Target, DNA repair protein RadA from bacteria (possibly a single domain of it): MLSSSEDIAISPRIAFSAEVGLSGEIRPVTRIEQRISEAEKMGFEEILISKYNLKGLDKSRYKAIRINAVSKVEEVFQHLFA

Starting binder, a 125-residue nanobody (VHH): DVQLVESGGGLVQPGGSLRLSCAASGRTFSTRAFGWFRQAPGKEREFVVAIDRSGNPYDAVSLEGRFTISRDNAKNTVYLQINSLRPEDTAVYYCASERSSDNVVSINAEEYQYWGQGTLVTVSS

A model of the two together, with the target as the first chain:
Amino acid sequence: MLSSSEDIAISPRIAFSAEVGLSGEIRPVTRIEQRISEAEKMGFEEILISKYNLKGLDKSRYKAIRINAVSKVEEVFQHLFA
Amino acid sequence: DVQLVESGGGLVQPGGSLRLSCAASGRTFSTRAFGWFRQAPGKEREFVVAIDRSGNPYDAVSLEGRFTISRDNAKNTVYLQINSLRPEDTAVYYCASERSSDNVVSINAEEYQYWGQGTLVTVSS
């Protein structure tokens, strides 16, 4: 069980909360709303999550953090180095 | 440059359906992701659904599948099918396009570069 590997600070401003599969797919995690809330409390400006965690998510609950979604590791790199 | 023009809005009764269209100009339609946002009076613009360049849909509003996005690359058009309309769906609906180099779906309006003028949907009995 590697649940600690699901929540990562990519940089001082950007958090990542998802499971990464061996072929580079970005999988959803449980309790995504709690994980976003914790990242916001810690002062992150942006969090990257799985596109499959978007369902039912209410952006109005997270006023200080931008929520961006990806489905492949390549998309994370394109976003960070664009 | 990309120009986006929404159409298909109007007055409908609760339980009705509408299909919104977003006609895009420019030669890069097939390489772009698109999103639909809506803005009710007095509220911030909120994310409804997006479609990436490969045609995969992503919705952040889980309302029993009532909002379905599609794209037709031959017609340079993005569609939003809205079923089972409710009064709370009343809003101006905007089509938006992200930067083509990003390939990220965002629920944040500020991540989208190009916007249409909006089309009004009113749900009233």

The site considered here lay in the C-terminal half of the target sequence. It comprised strand residues E46, L48, I49 and R66 to V70; loop residues K51, L54, L57, K59, S60, Y62 to I65 and S71; and helix residues E75, Q78 and H79. Residues were numbered sequentially along each chain, so nanobody positions do not follow a standard antibody scheme.

All structures and binding effects described here were computed, and none has been tested by experiment. Every substitution was made in the nanobody, and each mutant was built on and compared with the baseline, the best design up to that point.

## Mutant 1: I107R

I107R replaced a hydrophobic CDR3 side chain with a long, positively charged one. The starting design could not be placed reliably on the target, so I107 had no assignable partners. The mutant was predicted to bind more weakly and was set aside. Its placement was also uncertain, leaving no structural explanation.

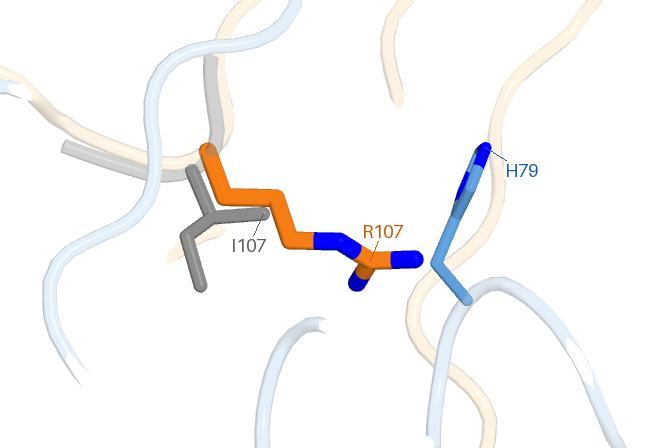
I107R near target H79, with the old binder laid onto the new pose, the old side chain in gray, the new one in orange and target residues in blue. Here and below, any dashes link polar atoms that lie close in one sampled model; the text counts only contacts that most of the models share.

## Mutant 2: Y58E

In CDR2, Y58E exchanged an aromatic ring, whose contacts were likewise unknown, for a carboxylate. Predicted binding was weaker than for the starting design, which remained the baseline. Again no dependable binding mode emerged to account for the difference.

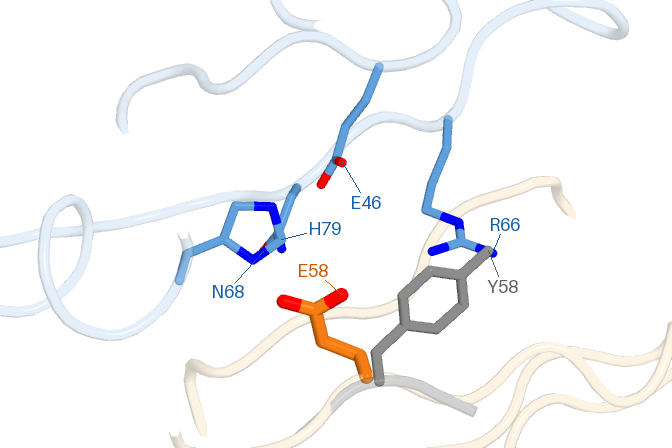
Y58E with target E46, R66, N68 and H79, the old binder laid onto the new pose.

## Mutant 3: D59L, S106L and I107M

This mutant combined D59L in CDR2 with S106L and I107M in CDR3, none at a position with known contacts. It was predicted to bind more weakly and was not kept. The added hydrophobic surface did not settle the nanobody on the target, and the individual effects could not be separated.

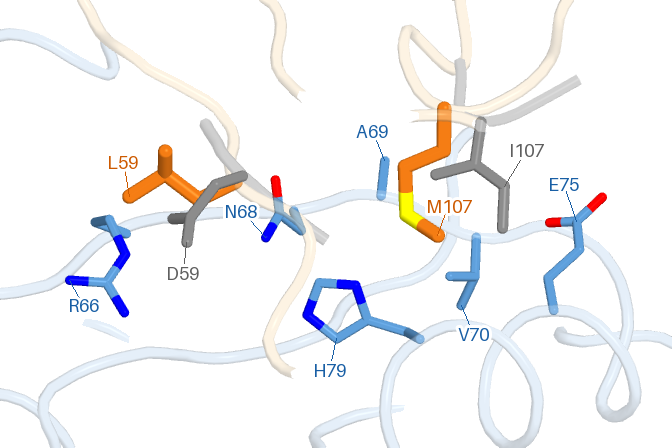
I107M and D59L with target R66, N68, A69, V70, E75 and H79, the old binder laid onto the new pose.

## Mutant 4: N56E, Y58F and S106P

N56E added a negative charge to CDR2, Y58F removed a ring hydroxyl, and S106P constrained the CDR3 backbone. The original residues had no defined partners. Together the substitutions were predicted to tighten binding, and the mutant became the baseline.

The nanobody now adopted a well-defined position. E56 formed a salt bridge with target K51, F58 lay against target K51, A69, V70 and S71, and P106 only grazed target I67 and N68. Charge pairing beside a well-seated ring may have anchored CDR2, while proline may have helped shape CDR3. No substitution was tested alone, so the credit belonged to the set.

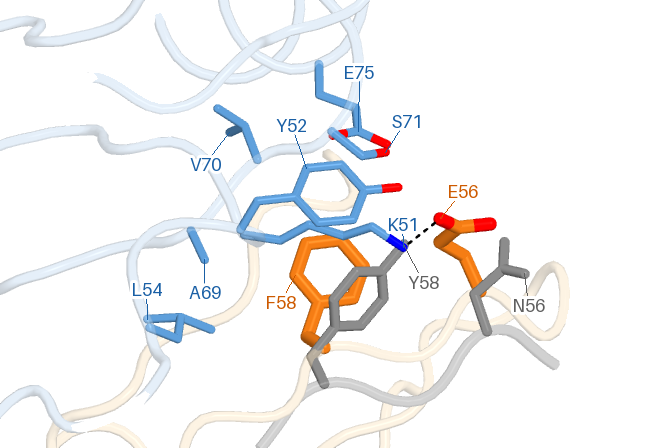
Y58F and N56E with target K51, Y52, L54, A69, V70, S71 and E75.

## Mutant 5: F58E and I107Y

F58E removed the ring resting on target K51 and A69 to S71. I107Y enlarged a residue that nestled against target L54, K59 and I67 and shared a backbone hydrogen bond with I67. The pair was predicted to bind much more weakly, so mutant 4 remained the baseline.

The defined binding mode was lost. Glutamate probably suited the partly nonpolar surface under F58 poorly, and tyrosine may have been too bulky for the space around I107. Either or both could have been responsible.

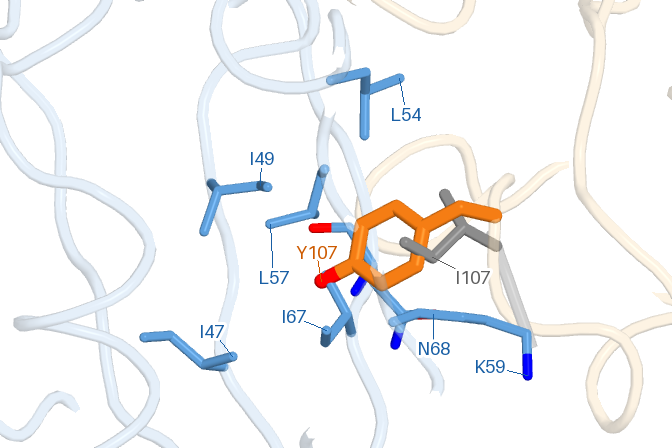
I107Y with target I49, L54, L57, K59 and I67, the mutant laid onto the earlier design's pose.

## Mutant 6: N108Q and E110R

In CDR3, N108Q lengthened an amide side chain by one methylene group, and E110R reversed a charge. N108 had hydrogen-bonded to the backbone of target I67, while E110 had only brushed target K59. Much tighter binding was predicted, and both substitutions were carried forward.

Q108 hydrogen-bonded to the backbone of target K59, Y62, I65 and I67 and lay against K59 and I67. R110 bonded to the backbone of target Y62, K63 and I65 and rested on K63. Elsewhere, binder N103 gained contact with target Q78, and binder E111 lost its salt bridge with target R66. The likely advantage was that long hydrogen-bond donors could reach the exposed backbone of this loop. That would explain why arginine could suit a region already rich in positive side chains.

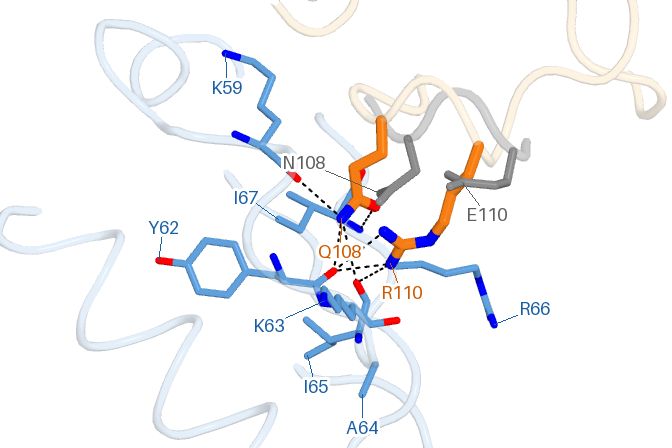
N108Q and E110R with target K59, Y62, K63, I65, R66 and I67.

## Mutant 7: N103S

N103S shortened a CDR3 residue that touched target E75 and Q78 and hydrogen-bonded to Q78. This mutant was predicted to bind more tightly and took over as the baseline.

S103 still touched both residues, but its hydrogen bonds now went to the backbone of target E75 and H79. The compact serine probably fitted closer to the helix, exchanging a bond to a flexible side chain for bonds to more firmly positioned atoms.

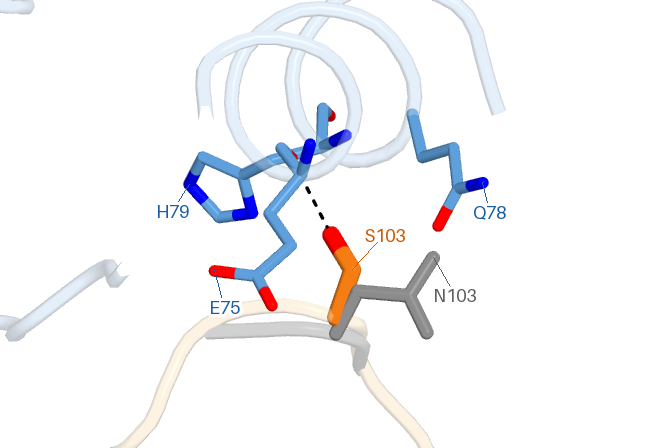
N103S with target E75, Q78 and H79.

## Mutant 8: P106A and R110K

P106A relaxed a residue in marginal contact with target I67 and N68. R110K kept the charge of a residue bonded to the backbone of target Y62, K63 and I65. The models indicated much weaker binding, and mutant 7 was retained.

A106 made the same glancing contacts, but K110 kept only the hydrogen bond to K63. Binder E56 gained a hydrogen bond to target S71 and also came near the like-charged target E75. Lysine's single amino group probably could not span the loop as arginine's guanidinium group did, although a more flexible CDR3 may also have contributed.

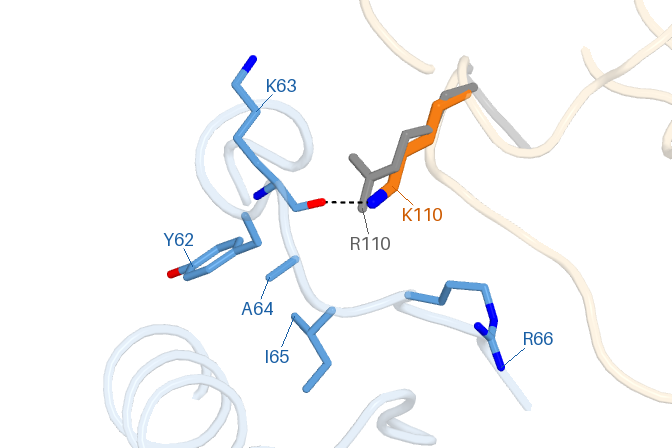
R110K with target Y62, K63, A64, I65 and R66.

## Mutant 9: E111F

E111F placed an aromatic ring at a CDR3 position where glutamate lay against target R66. The mutant was predicted to bind far more weakly and was discarded.

F111 also touched R66, but binder Q108 lost its hydrogen bond to the backbone of target K59. Although a ring can stack on arginine, the substitution removed a complementary charge and may have disturbed the neighboring part of CDR3.

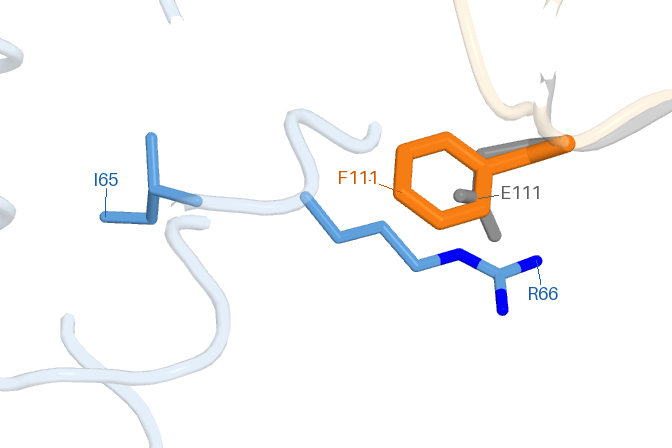
E111F with target I65 and R66.

## Mutant 10: V105L

V105L enlarged a CDR3 residue whose main chain hydrogen-bonded to that of target A69. Predicted binding weakened, and valine was kept.

L105 preserved the bond, so the contacts did not explain the result. One possibility was that β-branched valine better supported the extended conformation needed to pair with a target strand.

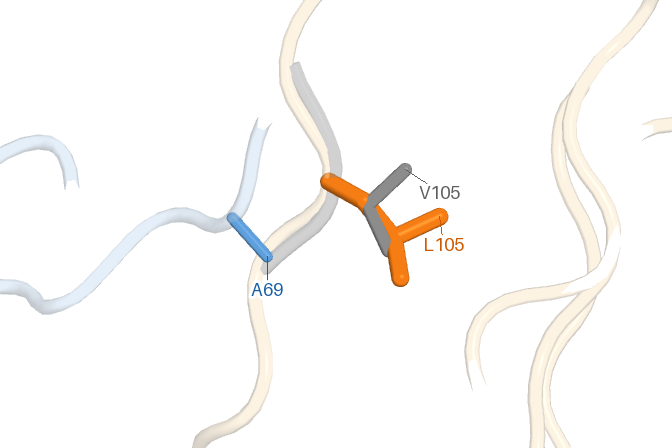
V105L with target A69.

## Mutant 11: S103N and V104P

S103N restored asparagine where serine had bonded to the backbone of target E75 and H79. V104P altered the adjacent residue, which sat against target N68, V70 and H79. This combination was predicted to bind much more weakly, leaving the baseline unchanged.

N103 bonded to target Q78 instead of the helix backbone. P104 kept the valine's partners and added target L48, but binder D102 lost its hydrogen bond and packing with H79. Mutant 7 had already favored serine at 103, and proline may have added to the loss by bending this stretch of CDR3.

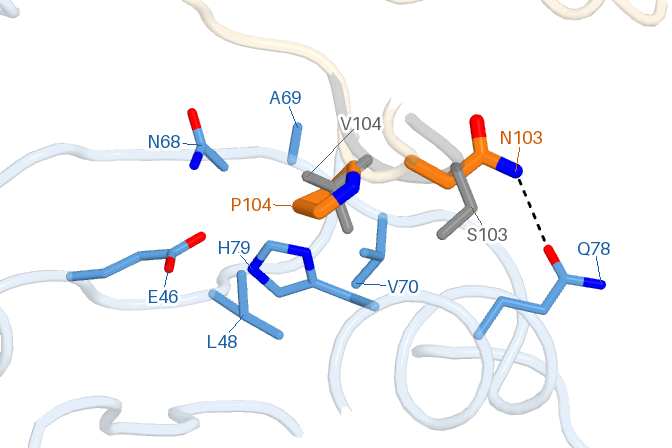
V104P and S103N with target L48, N68, V70, Q78 and H79.

## Mutant 12: R53H, P57I and R110S

In CDR2, R53H changed a residue that skimmed target Q78, and P57I changed one whose backbone bonded to target K51. In CDR3, R110S shortened the side chain that engaged target Y62, K63 and I65. A large drop in binding was predicted, and none was retained.

I57 kept the bond to K51, but neither H53 nor S110 stayed in contact with the target, and binder D102 no longer lay against target H79. Loss of the arginine's hydrogen bonds at 110 was a plausible cause, consistent with mutant 8, though neither mutant isolated it.

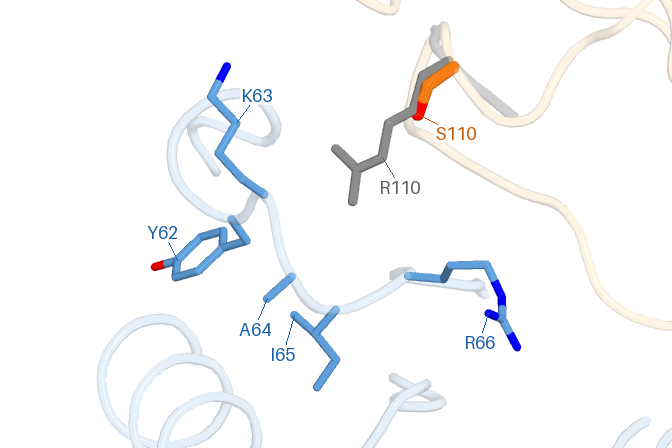
R110S with target Y62, K63, A64, I65 and R66.

## Mutant 13: F34M, S54D and E111F

F34M in CDR1 and S54D in CDR2, both at positions without persistent target contacts, accompanied E111F at the contact with target R66. The mutant was predicted to bind more weakly than mutant 7, which stayed the baseline.

M34 and D54 remained off the interface, F111 touched R66, and binder R53 gained a hydrogen bond to target Q78. The loss was smaller than with E111F alone, so the other substitutions may have compensated indirectly.

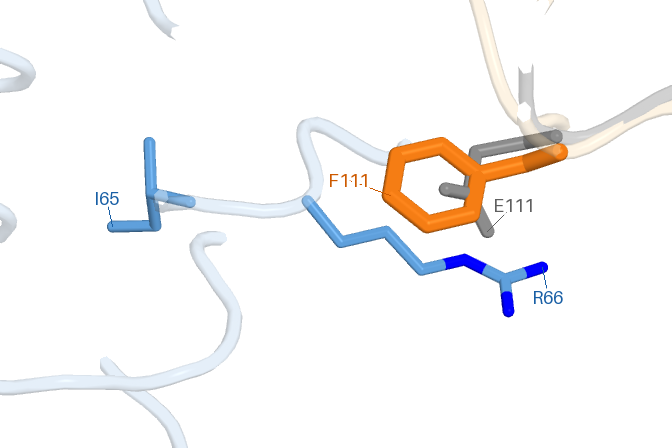
E111F in the triple mutant, with target I65 and R66.

## Mutant 14: A109D

A109D introduced a charge between Q108 and R110, at a position with no lasting target contact. Predicted binding was essentially unchanged, and the substitution was not adopted. D109 did not engage the target either, suggesting that this side chain faced away from it.

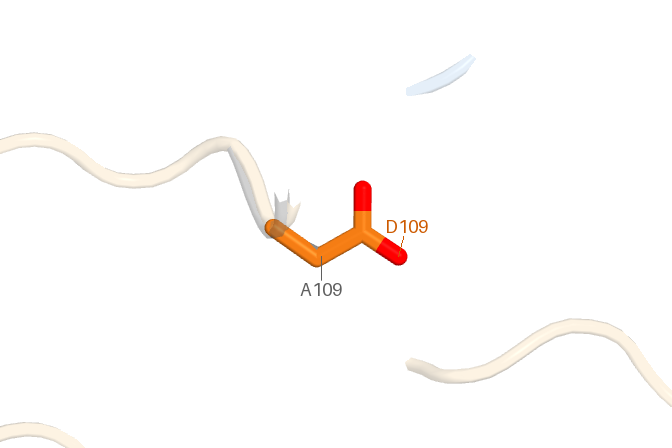
A109D, with no target residue close enough to be drawn.

## Mutant 15: R32L

R32L removed a positive charge from CDR1, where the arginine had no regular partner on the target. The mutant was predicted to bind about as tightly as the baseline, which was kept. L32 also stayed clear of the target, which probably explained the tolerance.

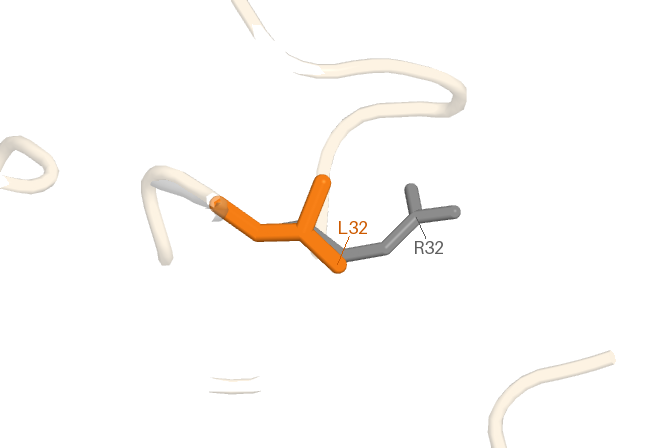
R32L, with no target residue near enough to be shown.

## Mutant 16: Q108N

Q108N shortened the side chain that bonded to the backbone of target K59, Y62, I65 and I67 and lay against K59, R66 and I67. Binding was predicted to be much weaker, and glutamine was retained.

N108 kept only the bond to I67. Binder R110 lost its bond to target Y62 and its packing against K63, while binder E111 regained the salt bridge with target R66, which did not offset the losses. This single reversion isolated position 108. Glutamine's extra length apparently let it reach across the loop and helped hold R110 in place.

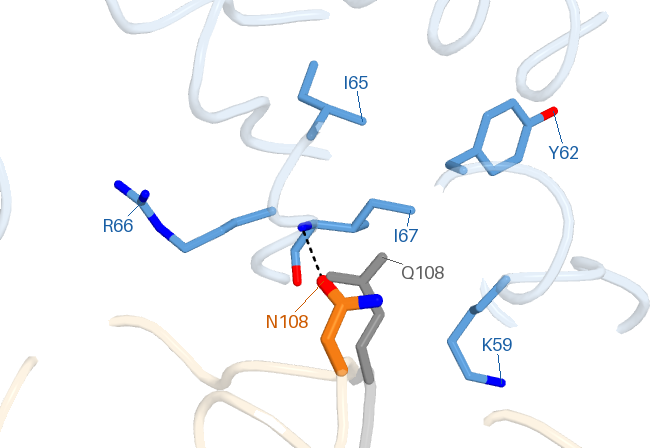
Q108N with target K59, Y62, I65, R66 and I67.

## Mutant 17: D102G

D102G removed a CDR3 side chain at a position that touched and hydrogen-bonded to target H79. The mutant was predicted to bind more weakly and was not taken forward. G102 had no sustained contact with the target. The lost interaction with histidine was the simplest explanation, though glycine may also have loosened the loop.

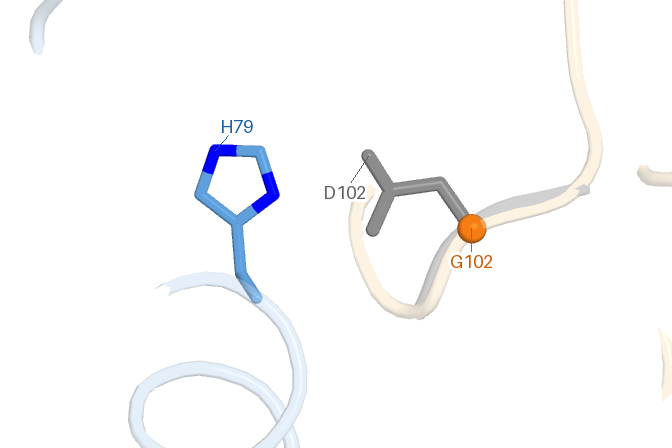
D102G with target H79.

## Mutant 18: E111F and Y112W

E111F again replaced the glutamate lying against target R66, while Y112W enlarged a neighbor that did not consistently touch the target. Weaker binding was predicted, and the baseline stood.

F111 touched R66, W112 found no partner, and binder Q108 again lost its bond to target K59. The loss was milder than with E111F alone, for reasons the contacts did not reveal. All three mutants carrying F111 fell below the baseline, suggesting that glutamate better suited this position.

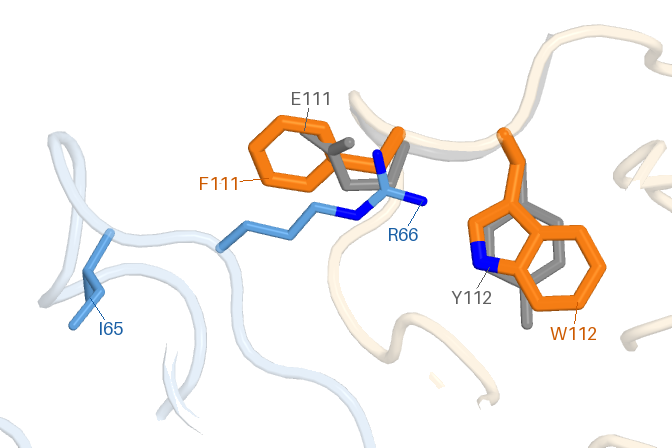
E111F and Y112W with target I65 and R66.

## Final design and the target's preferences

The best design overall was mutant 7, which carried N56E, Y58F, N103S, S106P, N108Q and E110R. It had a confidently modeled interface and was predicted to bind far more tightly than the starting nanobody.

Final sequence: DVQLVESGGGLVQPGGSLRLSCAASGRTFSTRAFGWFRQAPGKEREFVVAIDRSGEPFDAVSLEGRFTISRDNAKNTVYLQINSLRPEDTAVYYCASERSSDSVVPIQAREYQYWGQGTLVTVSS

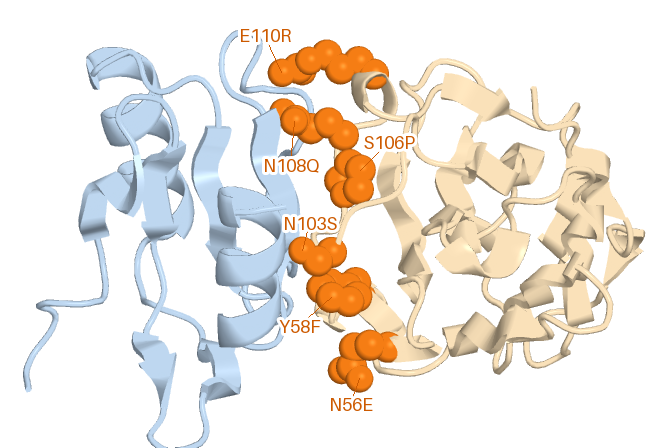
The final complex, with the target in pale blue, the binder in pale orange and the side chains that differ from the start as orange spheres.

The predictions favored a binder whose CDR3 followed the target's exposed backbone. V105 and I107 paired main chain to main chain with target A69 and I67, and I107 and V104 supplied compact hydrophobic side chains. The target loop from K59 to I65 was best served by long hydrogen-bond donors: glutamine at 108 and, on less direct evidence, arginine at 110. The helix favored a small hydroxyl side chain at 103 and aspartate at 102 beside H79, while glutamate was preferred to phenylalanine at 111, next to target R66.

In CDR2, the favored arrangement was an acidic residue at 56 facing target K51 and phenylalanine at 58 over A69 to S71, introduced together with proline at 106. Framework residues E44 and F47 contacted target S60 and K59, and binder D52 lay near the like-charged target E75, but these positions were never varied.

The predictions argued against shortening 108, enlarging 103 or 105, removing the side chain at 102, or placing phenylalanine at 111. Glutamate at 58 and arginine at 107 were disfavored in the starting design. Lysine or serine at 110, proline at 104 and tyrosine at 107 were disfavored only in combination with other substitutions. Positions 32 and 109 tolerated the changes tried but offered no predicted gain.